# Mutations in a minibinder against a DnaB-like N-terminal domain

The binder covered a surface of the DnaB-like N-terminal domain-containing protein from an Acidobacteriota bacterium, formed by helices and an adjoining loop. Leucines and a loop phenylalanine gave this surface a nonpolar character, with acidic and basic side chains around them. All structures and outcomes described here were computed, so any effect on binding is a prediction and was not measured.

Target sequence: MDEAERHLSTAEMERSLLAALCASALDPQTHAEILERLAVHTYANPDHKVIFGALLKMPRASAQHIRETLSARLTLLGFPDIDVEPIFELAPPSPERIRTLLHQLSR

Starting binder sequence: MSLKEYFEREAEELFRIGKERLKRHPEKLREYIEMYGLTEEEFFEIMRREFIAGARRKLRIVRRRA

Predicted structure:
């Protein structure tokens, strides 16, 4: 898979929005819009659905705290084999990028 | 089907999947049961309740925007 110039798959868009949630630097309105979209989204990657569910139960904490606890949280939910590194390897998207991703997923 | 029913069914399905996947890792299942001082039955009941709570949380998120 190449760089940012290529068209993103649905799973890649999911991953980028999950990375945004993990960064915890979002204004409240943008955060709520991501939660609302991802709550009703039909996931291309089923592991992303489970990660989203785990994030819903974590108060907005620092990116470091989320990184330290997410894998353990997923294990307690019955998914010890989900690898969270791909979420944290991705630079969180800018607010403008988030708006584009939300629009694309709503189509 | 109603949105409530949709999220509840989703939670039930995720629980069944998570239970099956964790049983493929019996060493991890045993480790967590011992860590929390639970029986296996108690652990899976807590897991099921967590998915159901997640479904209710999703419903609240969506209904606020309705």
């Amino acid at each position: 898979m190449d760089e940012a110039e290529r068209h993103l798959s649905t799973a890649e868009m999911e991953r980028s929005l999950l990375a945004a949630l993990c960064a915890s630097a979002l204004d409240p309105q943008t955060h709520a819009e991501i939660l609302e979209r991802l709550a009703v989204h039909t996931y291309a990657n089923p592991d992303h659905k489970v990660i989203f569910g785990a994030l819903l139960k974590m108060p907005r904490a620092s990116a470091q705290h989320i990184r330290e606890t997410l894998s353990a949280r997923l294990t307690l939910l019955g998914f010890p084999d989900i690898d969270v590194e791909p979420i944290f390897e991705l630079a969180p998207p800018s607010p403008e990028r988030i708006r584009t991703l939300l629009h694309q997923l709503s189509r | 089907m109603s949105l409530k029913e949709y999220f509840e069914r989703e939670a039930e399905e995720l629980f069944r999947i998570g239970k099956e996947r964790l049983k493929r890792h019996p060493e991890k299942l045993r480790e967590y049961i011992e860590m929390y001082g639970l029986t296996e039955e108690e652990f899976f009941e807590i897991m099921r309740r967590e998915f159901i709570a997640g479904a209710r949380r999703k419903l609240r998120i969506v209904r606020r925007r309705a």

The 66-residue binder had three helices. Helix 1 ran from target Ala39 past Lys49 to the loop spanning Gly78 to Asp81. Helix 2 met target Thr75 and Leu76, and helix 3 stretched from Leu76 across Leu56 to Glu36. Each candidate was made from, and compared with, the working design, meaning the best design up to that point.

## 1. Candidate M47S

M47S left the score about level and was not kept. Binder Met47, in helix 3, had packed against target Leu77 and Gly78. Serine instead hydrogen-bonded to the backbone of Leu76, while binder Ala53 gained contact with target Lys57. The new interactions may have offset the lost packing.

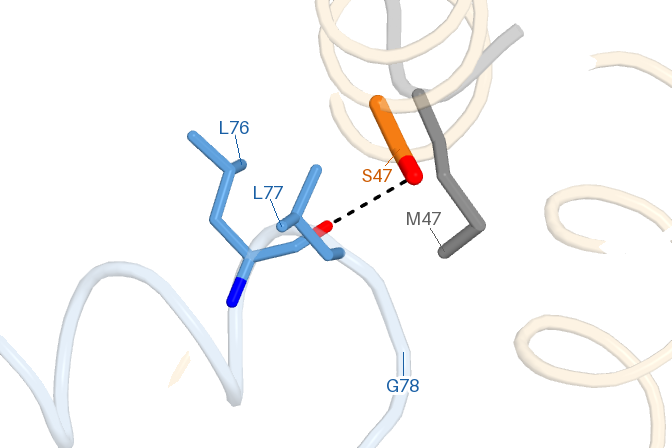
M47S is shown beside target Leu76, Leu77 and Gly78, with the old side chain gray, the new one orange and target residues blue, as in all close-ups. Throughout, dashed lines are the polar contacts of just the one model drawn; a bond that most other predictions lack is treated as absent in the text.

## 2. Candidate V62W

V62W was far inferior by the score and was discarded. Binder Val62, late in helix 3, had rested on target Val40. With tryptophan, the binder could no longer be placed reliably, which suggested that the large indole did not fit a site suited to a compact side chain.

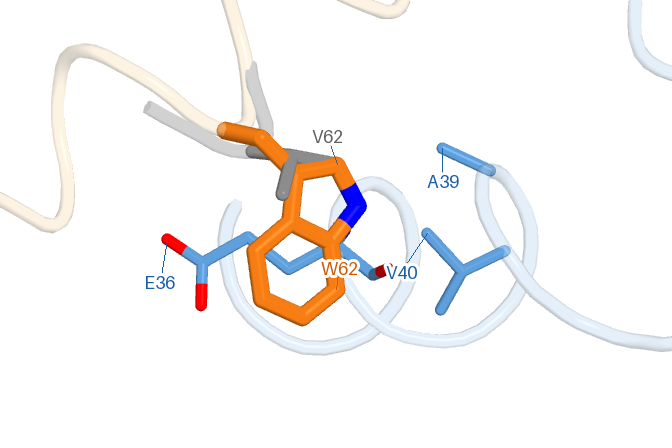
V62W is shown with target Glu36, Ala39 and Val40.

## 3. Candidate F7L

With F7L, the modelled interface was essentially unchanged, and phenylalanine stayed. Binder Phe7, in helix 1, had packed against target Ala39, which leucine only grazed. This peripheral contact apparently contributed little.

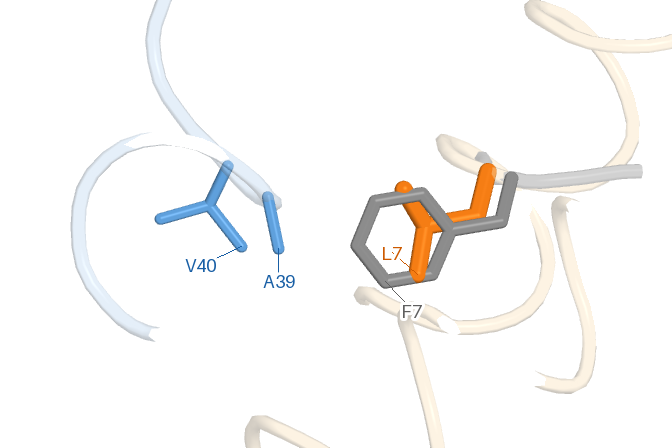
F7L is shown with target Ala39 and Val40.

## 4. Candidate G18F, Y36F

The modelled interface deteriorated sharply with G18F and Y36F, and neither was retained. Binder Gly18, in helix 1, had lain just within reach of target Leu77, Gly78 and Phe79, while Tyr36, in helix 2, had packed on Leu76. No dependable pose was obtained. Crowding of the loop by a ring at position 18 was plausible, but could not be separated from loss of the tyrosine hydroxyl.

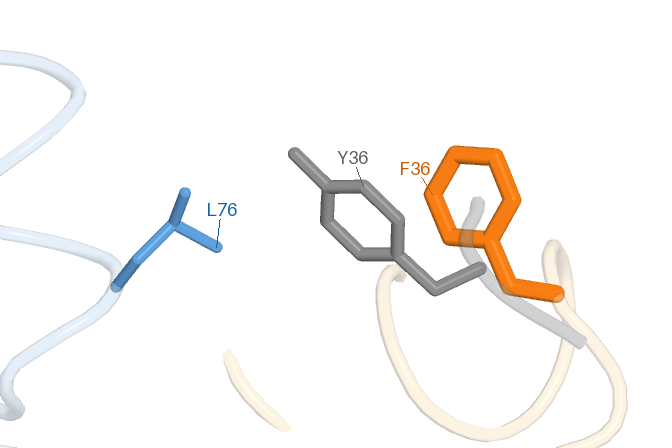
Y36F is shown near target Leu76, with the variant laid onto the earlier design's pose.

## 5. Candidate F51H

F51H was far superior by the score and became the working design. Binder Phe51, in helix 3, had packed against target Leu77 and Phe79. Histidine gave up Phe79, but kept the Leu77 packing and added a hydrogen bond to that residue's backbone. Neighbouring binder Glu50 also came to rest on target Leu76.

Target Leu77 ended a helix, where backbone carbonyls often lack hydrogen-bond partners. An imidazole can donate such a bond while still offering a flat face for packing, which probably explained the gain.

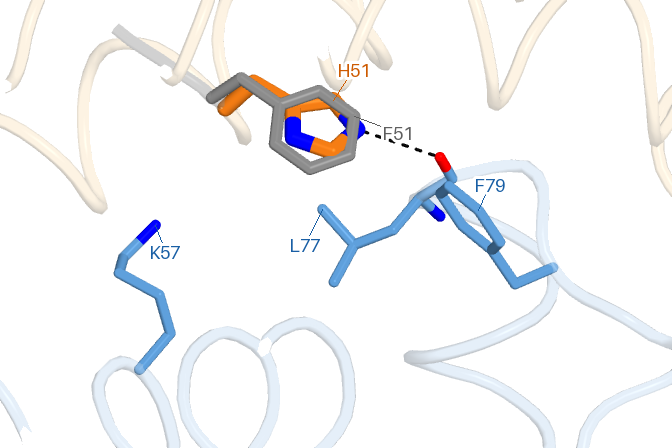
F51H is shown with target Lys57, Leu77 and Phe79.

## 6. Candidate L22R, M47A

Together, L22R and M47A were inferior by the score and were dropped. Binder Leu22, in helix 1, had packed on target Gly78 and Pro80. Arginine kept Gly78 and hydrogen-bonded to the backbone of Thr75 and Leu76, but lost Pro80. Binder Met47 had covered target Leu76 through Gly78, whereas alanine scarcely reached Leu76. Binder His25 gained contact with target Asp81.

The new interactions seemed not to repay the lost nonpolar packing. Because serine had been tolerated at position 47, however, shortening that side chain was not a sufficient explanation.

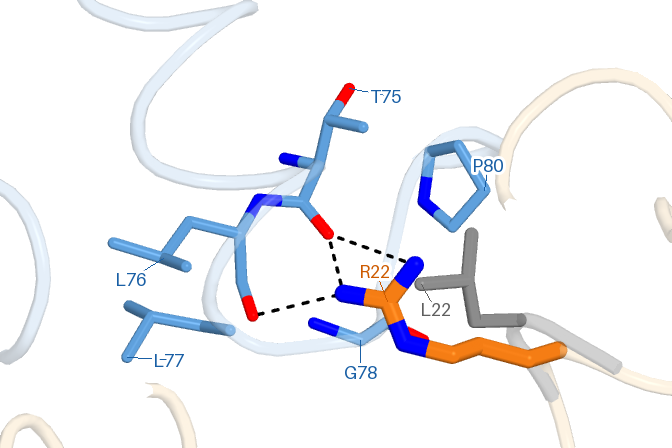
L22R is shown with target Thr75, Leu76, Leu77, Gly78 and Pro80.

## 7. Candidate E50I, G54I

The modelled interface improved with E50I and G54I, and both joined His51 in the working design. In helix 3, binder Glu50 had formed salt bridges with target Lys57 and Arg73 and touched Leu76; isoleucine packed on Leu77 instead. Binder Gly54 had only brushed target Leu56, whereas Ile54 reached Gly53, Lys57 and Leu77. Elsewhere, binder Tyr36 gained packing on target Leu76 and Ile61 on Leu56, while Lys28 left Pro80.

Filling the space beside target Leu77 with nonpolar side chains appeared to outweigh the salt bridges, which often contribute little when exposed to water. Neither mutation was tested alone, so the credit belonged to the pair.

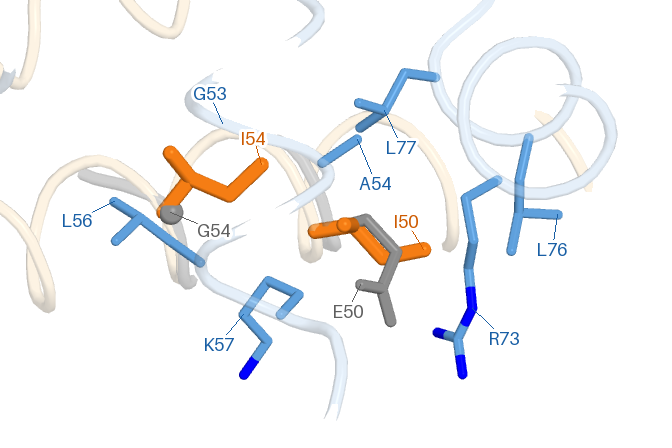
E50I and G54I are shown with target Gly53, Ala54, Leu56, Lys57, Arg73, Leu76 and Leu77.

## 8. Candidate R65D

R65D made no appreciable difference to the score and was not adopted. Binder Arg65, at the end of helix 3, had packed against target Glu36 and formed a salt bridge with it. Aspartate made no lasting contact with the target, so this terminal charge pair seemed dispensable.

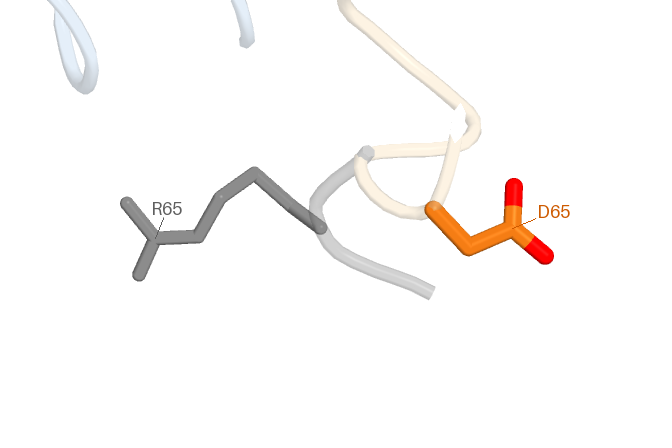
R65D is shown with the old binder laid onto the new pose, with no target residue close enough to be drawn.

## 9. Candidate H25I, Y32T

H25I with Y32T proved far inferior by the score, and the working design stood. Binder His25, in the loop after helix 1, had packed on target Pro80, and Tyr32, in helix 2, on Thr75 and Leu76. Isoleucine retained only marginal contact with Pro80, as did threonine with Thr75. Binder Met47 also lost Leu76. Thinner packing on both sides of the target's helix-to-loop junction may have been responsible, although each mutation's share was unresolved.

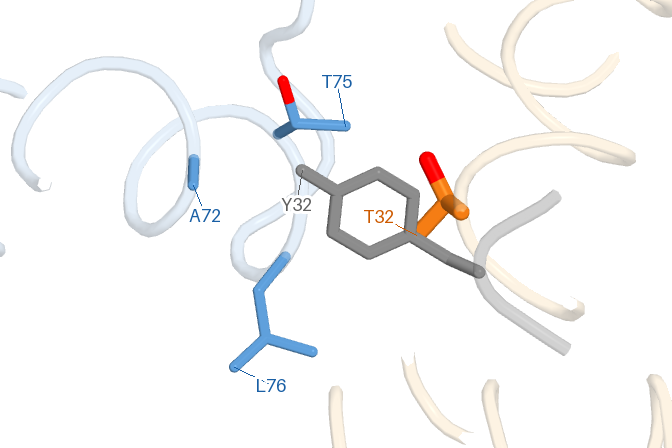
Y32T is shown with target Ala72, Thr75 and Leu76.

## 10. Candidate R21K, K28L

R21K and K28L caused a large deterioration of the modelled interface and were set aside. Binder Arg21, in helix 1, had packed on target Phe79 and formed a salt bridge with Asp81. Lys28, in helix 2, had contacted Thr75. The candidate had no trustworthy placement. Lysine preserves charge but lacks the flat guanidinium group that can lie against a ring while engaging a carboxylate. That difference may have mattered, though the leucine could equally have been responsible.

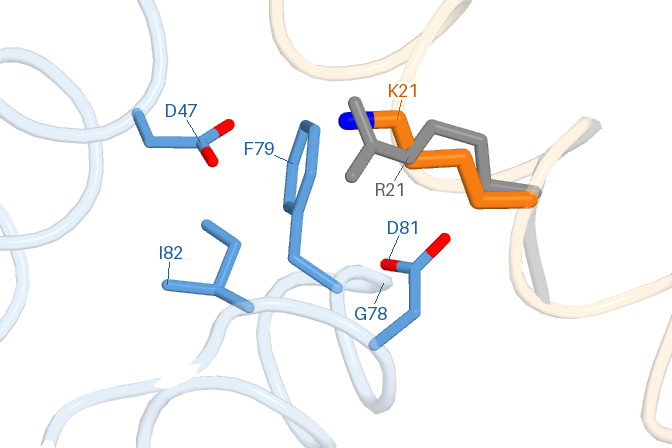
R21K is shown with target Asp47, Gly78, Phe79, Asp81 and Ile82, with the variant laid onto the earlier design's pose.

## 11. Candidate L22T, K58I

The combination of L22T and K58I was about equal by the score and was not carried forward. At binder position 22, threonine exchanged packing on target Gly78 and Pro80 for a hydrogen bond to the Gly78 backbone. In helix 3, Ile58 met target Ala39, Phe52 and Leu56 just as Lys58 had, suggesting that the lysine served mainly through its hydrocarbon chain.

Binder His25 gained target Asp81, and Lys28 packed on Pro80 and hydrogen-bonded to its backbone. Meanwhile, binder Phe7, Glu10 and Tyr36 lost their packing on target Ala39, Lys49 and Leu76, respectively. These shifts may have cancelled out.

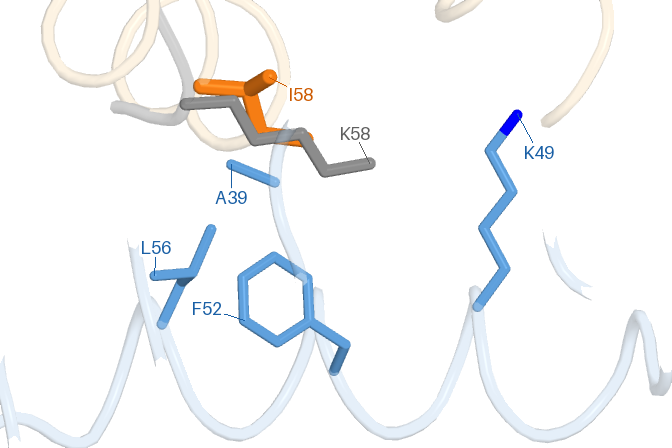
K58I is shown with target Ala39, Lys49, Phe52 and Leu56.

## 12. Candidate G18A, Y32F

With G18A and Y32F, the modelled interface deteriorated, so both were rejected. Binder Ala18 packed on target Gly78 and Phe79, which glycine had only skimmed, and Phe32 preserved the tyrosine's contacts with Thr75 and Leu76. Binder Lys28 gained target Pro80, but Met47 lost Leu76. The contacts did not readily explain the decline. Alongside candidate 4, it hinted that a side chain at position 18 might displace the binder from the loop, although both tests involved a second mutation.

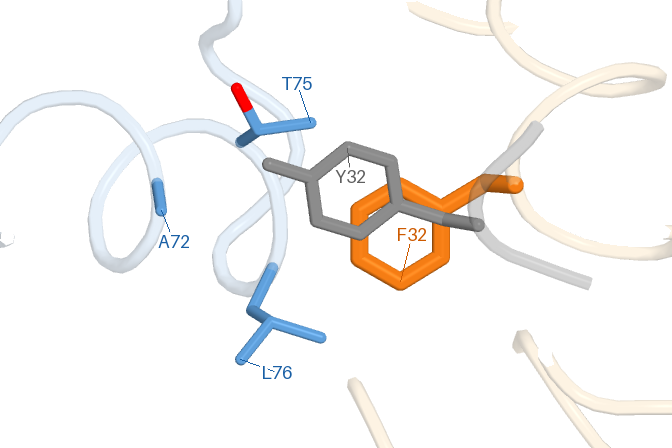
Y32F is shown with target Ala72, Thr75 and Leu76.

## 13. Candidate L14H, I54F

The candidate carrying L14H and I54F was far inferior by the score and was abandoned. Binder Leu14, in helix 1, had packed on target Lys49, and Ile54 had fitted among Gly53, Lys57 and Leu77. No convincing pose remained. A rigid phenyl ring may have overfilled the space at position 54, or histidine may have suited the hydrocarbon portion of Lys49 poorly.

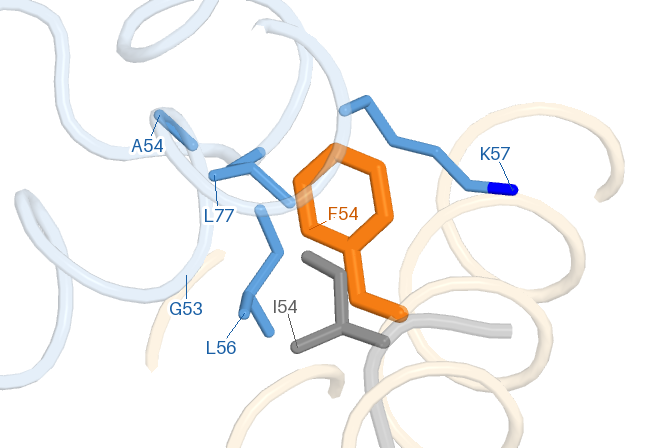
I54F is shown with target Gly53, Ala54, Leu56, Lys57 and Leu77.

## 14. Candidate F43Y, H51F

F43Y, combined with the reversion H51F, was inferior by the score and was not kept. In helix 3, binder Tyr43 retained the phenylalanine's packing on target Leu76 and added a hydrogen bond to its backbone. Phe51 regained target Phe79 and still touched Leu77, but lost the backbone hydrogen bond. Packing also disappeared between binder Met47 and target Leu76, Ile54 and Leu77, and Arg65 and Glu36. Given candidate 5, removal of the histidine was the likelier cause, and the tyrosine's own effect remained unknown.

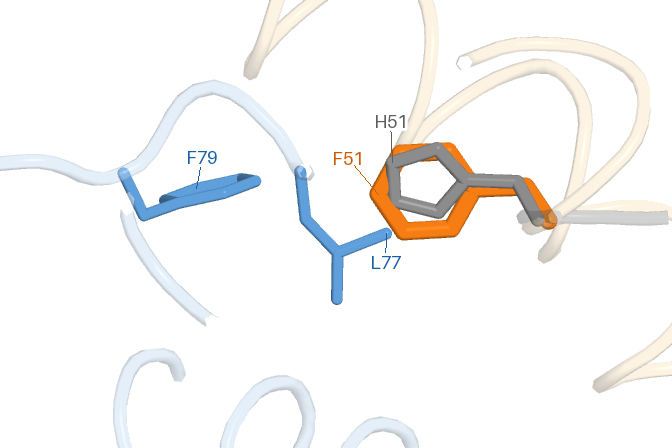
H51F is shown with target Leu77 and Phe79.

## 15. Candidate Y32V

The modelled interface held steady with Y32V, and tyrosine was retained. Valine made only glancing contact with target Thr75 and Leu76, where binder Tyr32 had packed, and binder Lys28 gained target Pro80. A ring at position 32 thus seemed unnecessary. The decline in candidate 9 more probably reflected H25I, the polarity of threonine, or their combination.

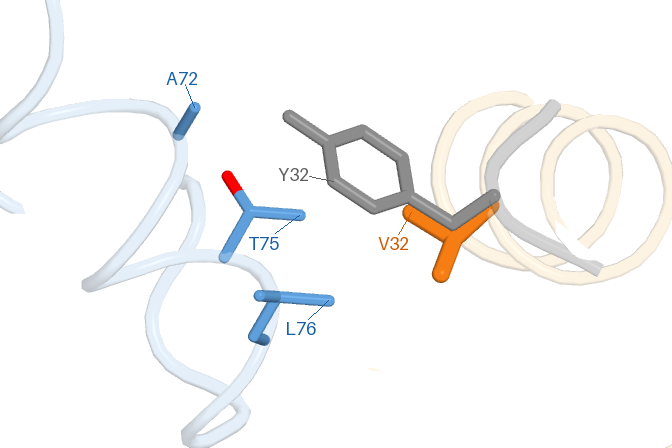
Y32V is shown with target Ala72, Thr75 and Leu76.

## 16. Candidate R65H

R65H was neither superior nor inferior by the score, and arginine remained. Binder His65 still packed on target Glu36, with a hydrogen bond replacing the salt bridge. As with aspartate, the result suggested a permissive position.

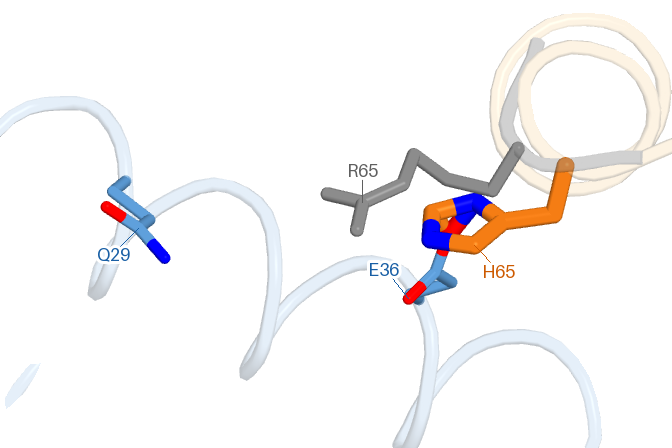
R65H is shown with target Gln29 and Glu36.

## The best design and what the target favored

The best design was candidate 7, which carried E50I, F51H and G54I. It was far superior to the starting binder by the score, and its interface was predicted with confidence.

Best binder sequence: MSLKEYFEREAEELFRIGKERLKRHPEKLREYIEMYGLTEEEFFEIMRRIHIAIARRKLRIVRRRA

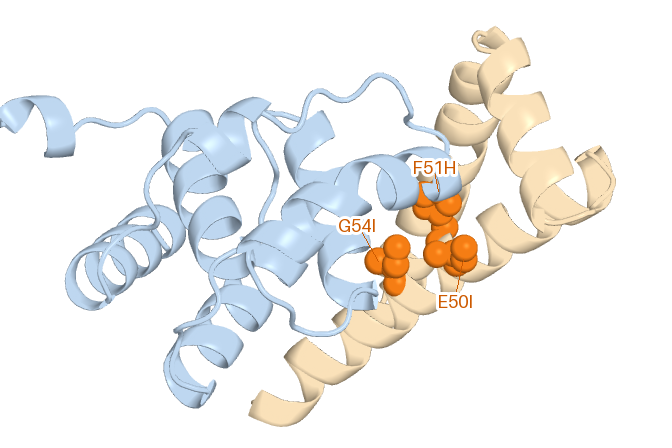
The whole final complex is shown with the target pale blue, the binder pale orange and the side chains that differ from the start as orange spheres.

The predictions favored building helix 3 around target Leu77. The clearest preference was for histidine at binder position 51, which both packed on that leucine and hydrogen-bonded to its backbone. Isoleucines at positions 50 and 54 were favored as a pair, extending nonpolar contact to target Gly53 and Lys57 even at the cost of salt bridges.

With less certainty, since they were changed only in pairs, the predictions supported keeping binder Gly18 close to the target loop, Arg21 against Phe79 and Asp81, His25 against Pro80, and Leu14 against Lys49. Binder positions 7, 32 and 65 each tolerated a smaller side chain, and position 58 appeared to need hydrocarbon contact more than charge.

The predictions argued against tryptophan at binder position 62, where compact valine met target Val40, and more tentatively against phenylalanine at positions 18 and 54. Extra backbone hydrogen bonds from positions 22, 43 and 47 brought no net gain in the candidates tested. Overall, the models favored closely fitting nonpolar side chains around target Leu77, with a polar ring placed to meet its backbone.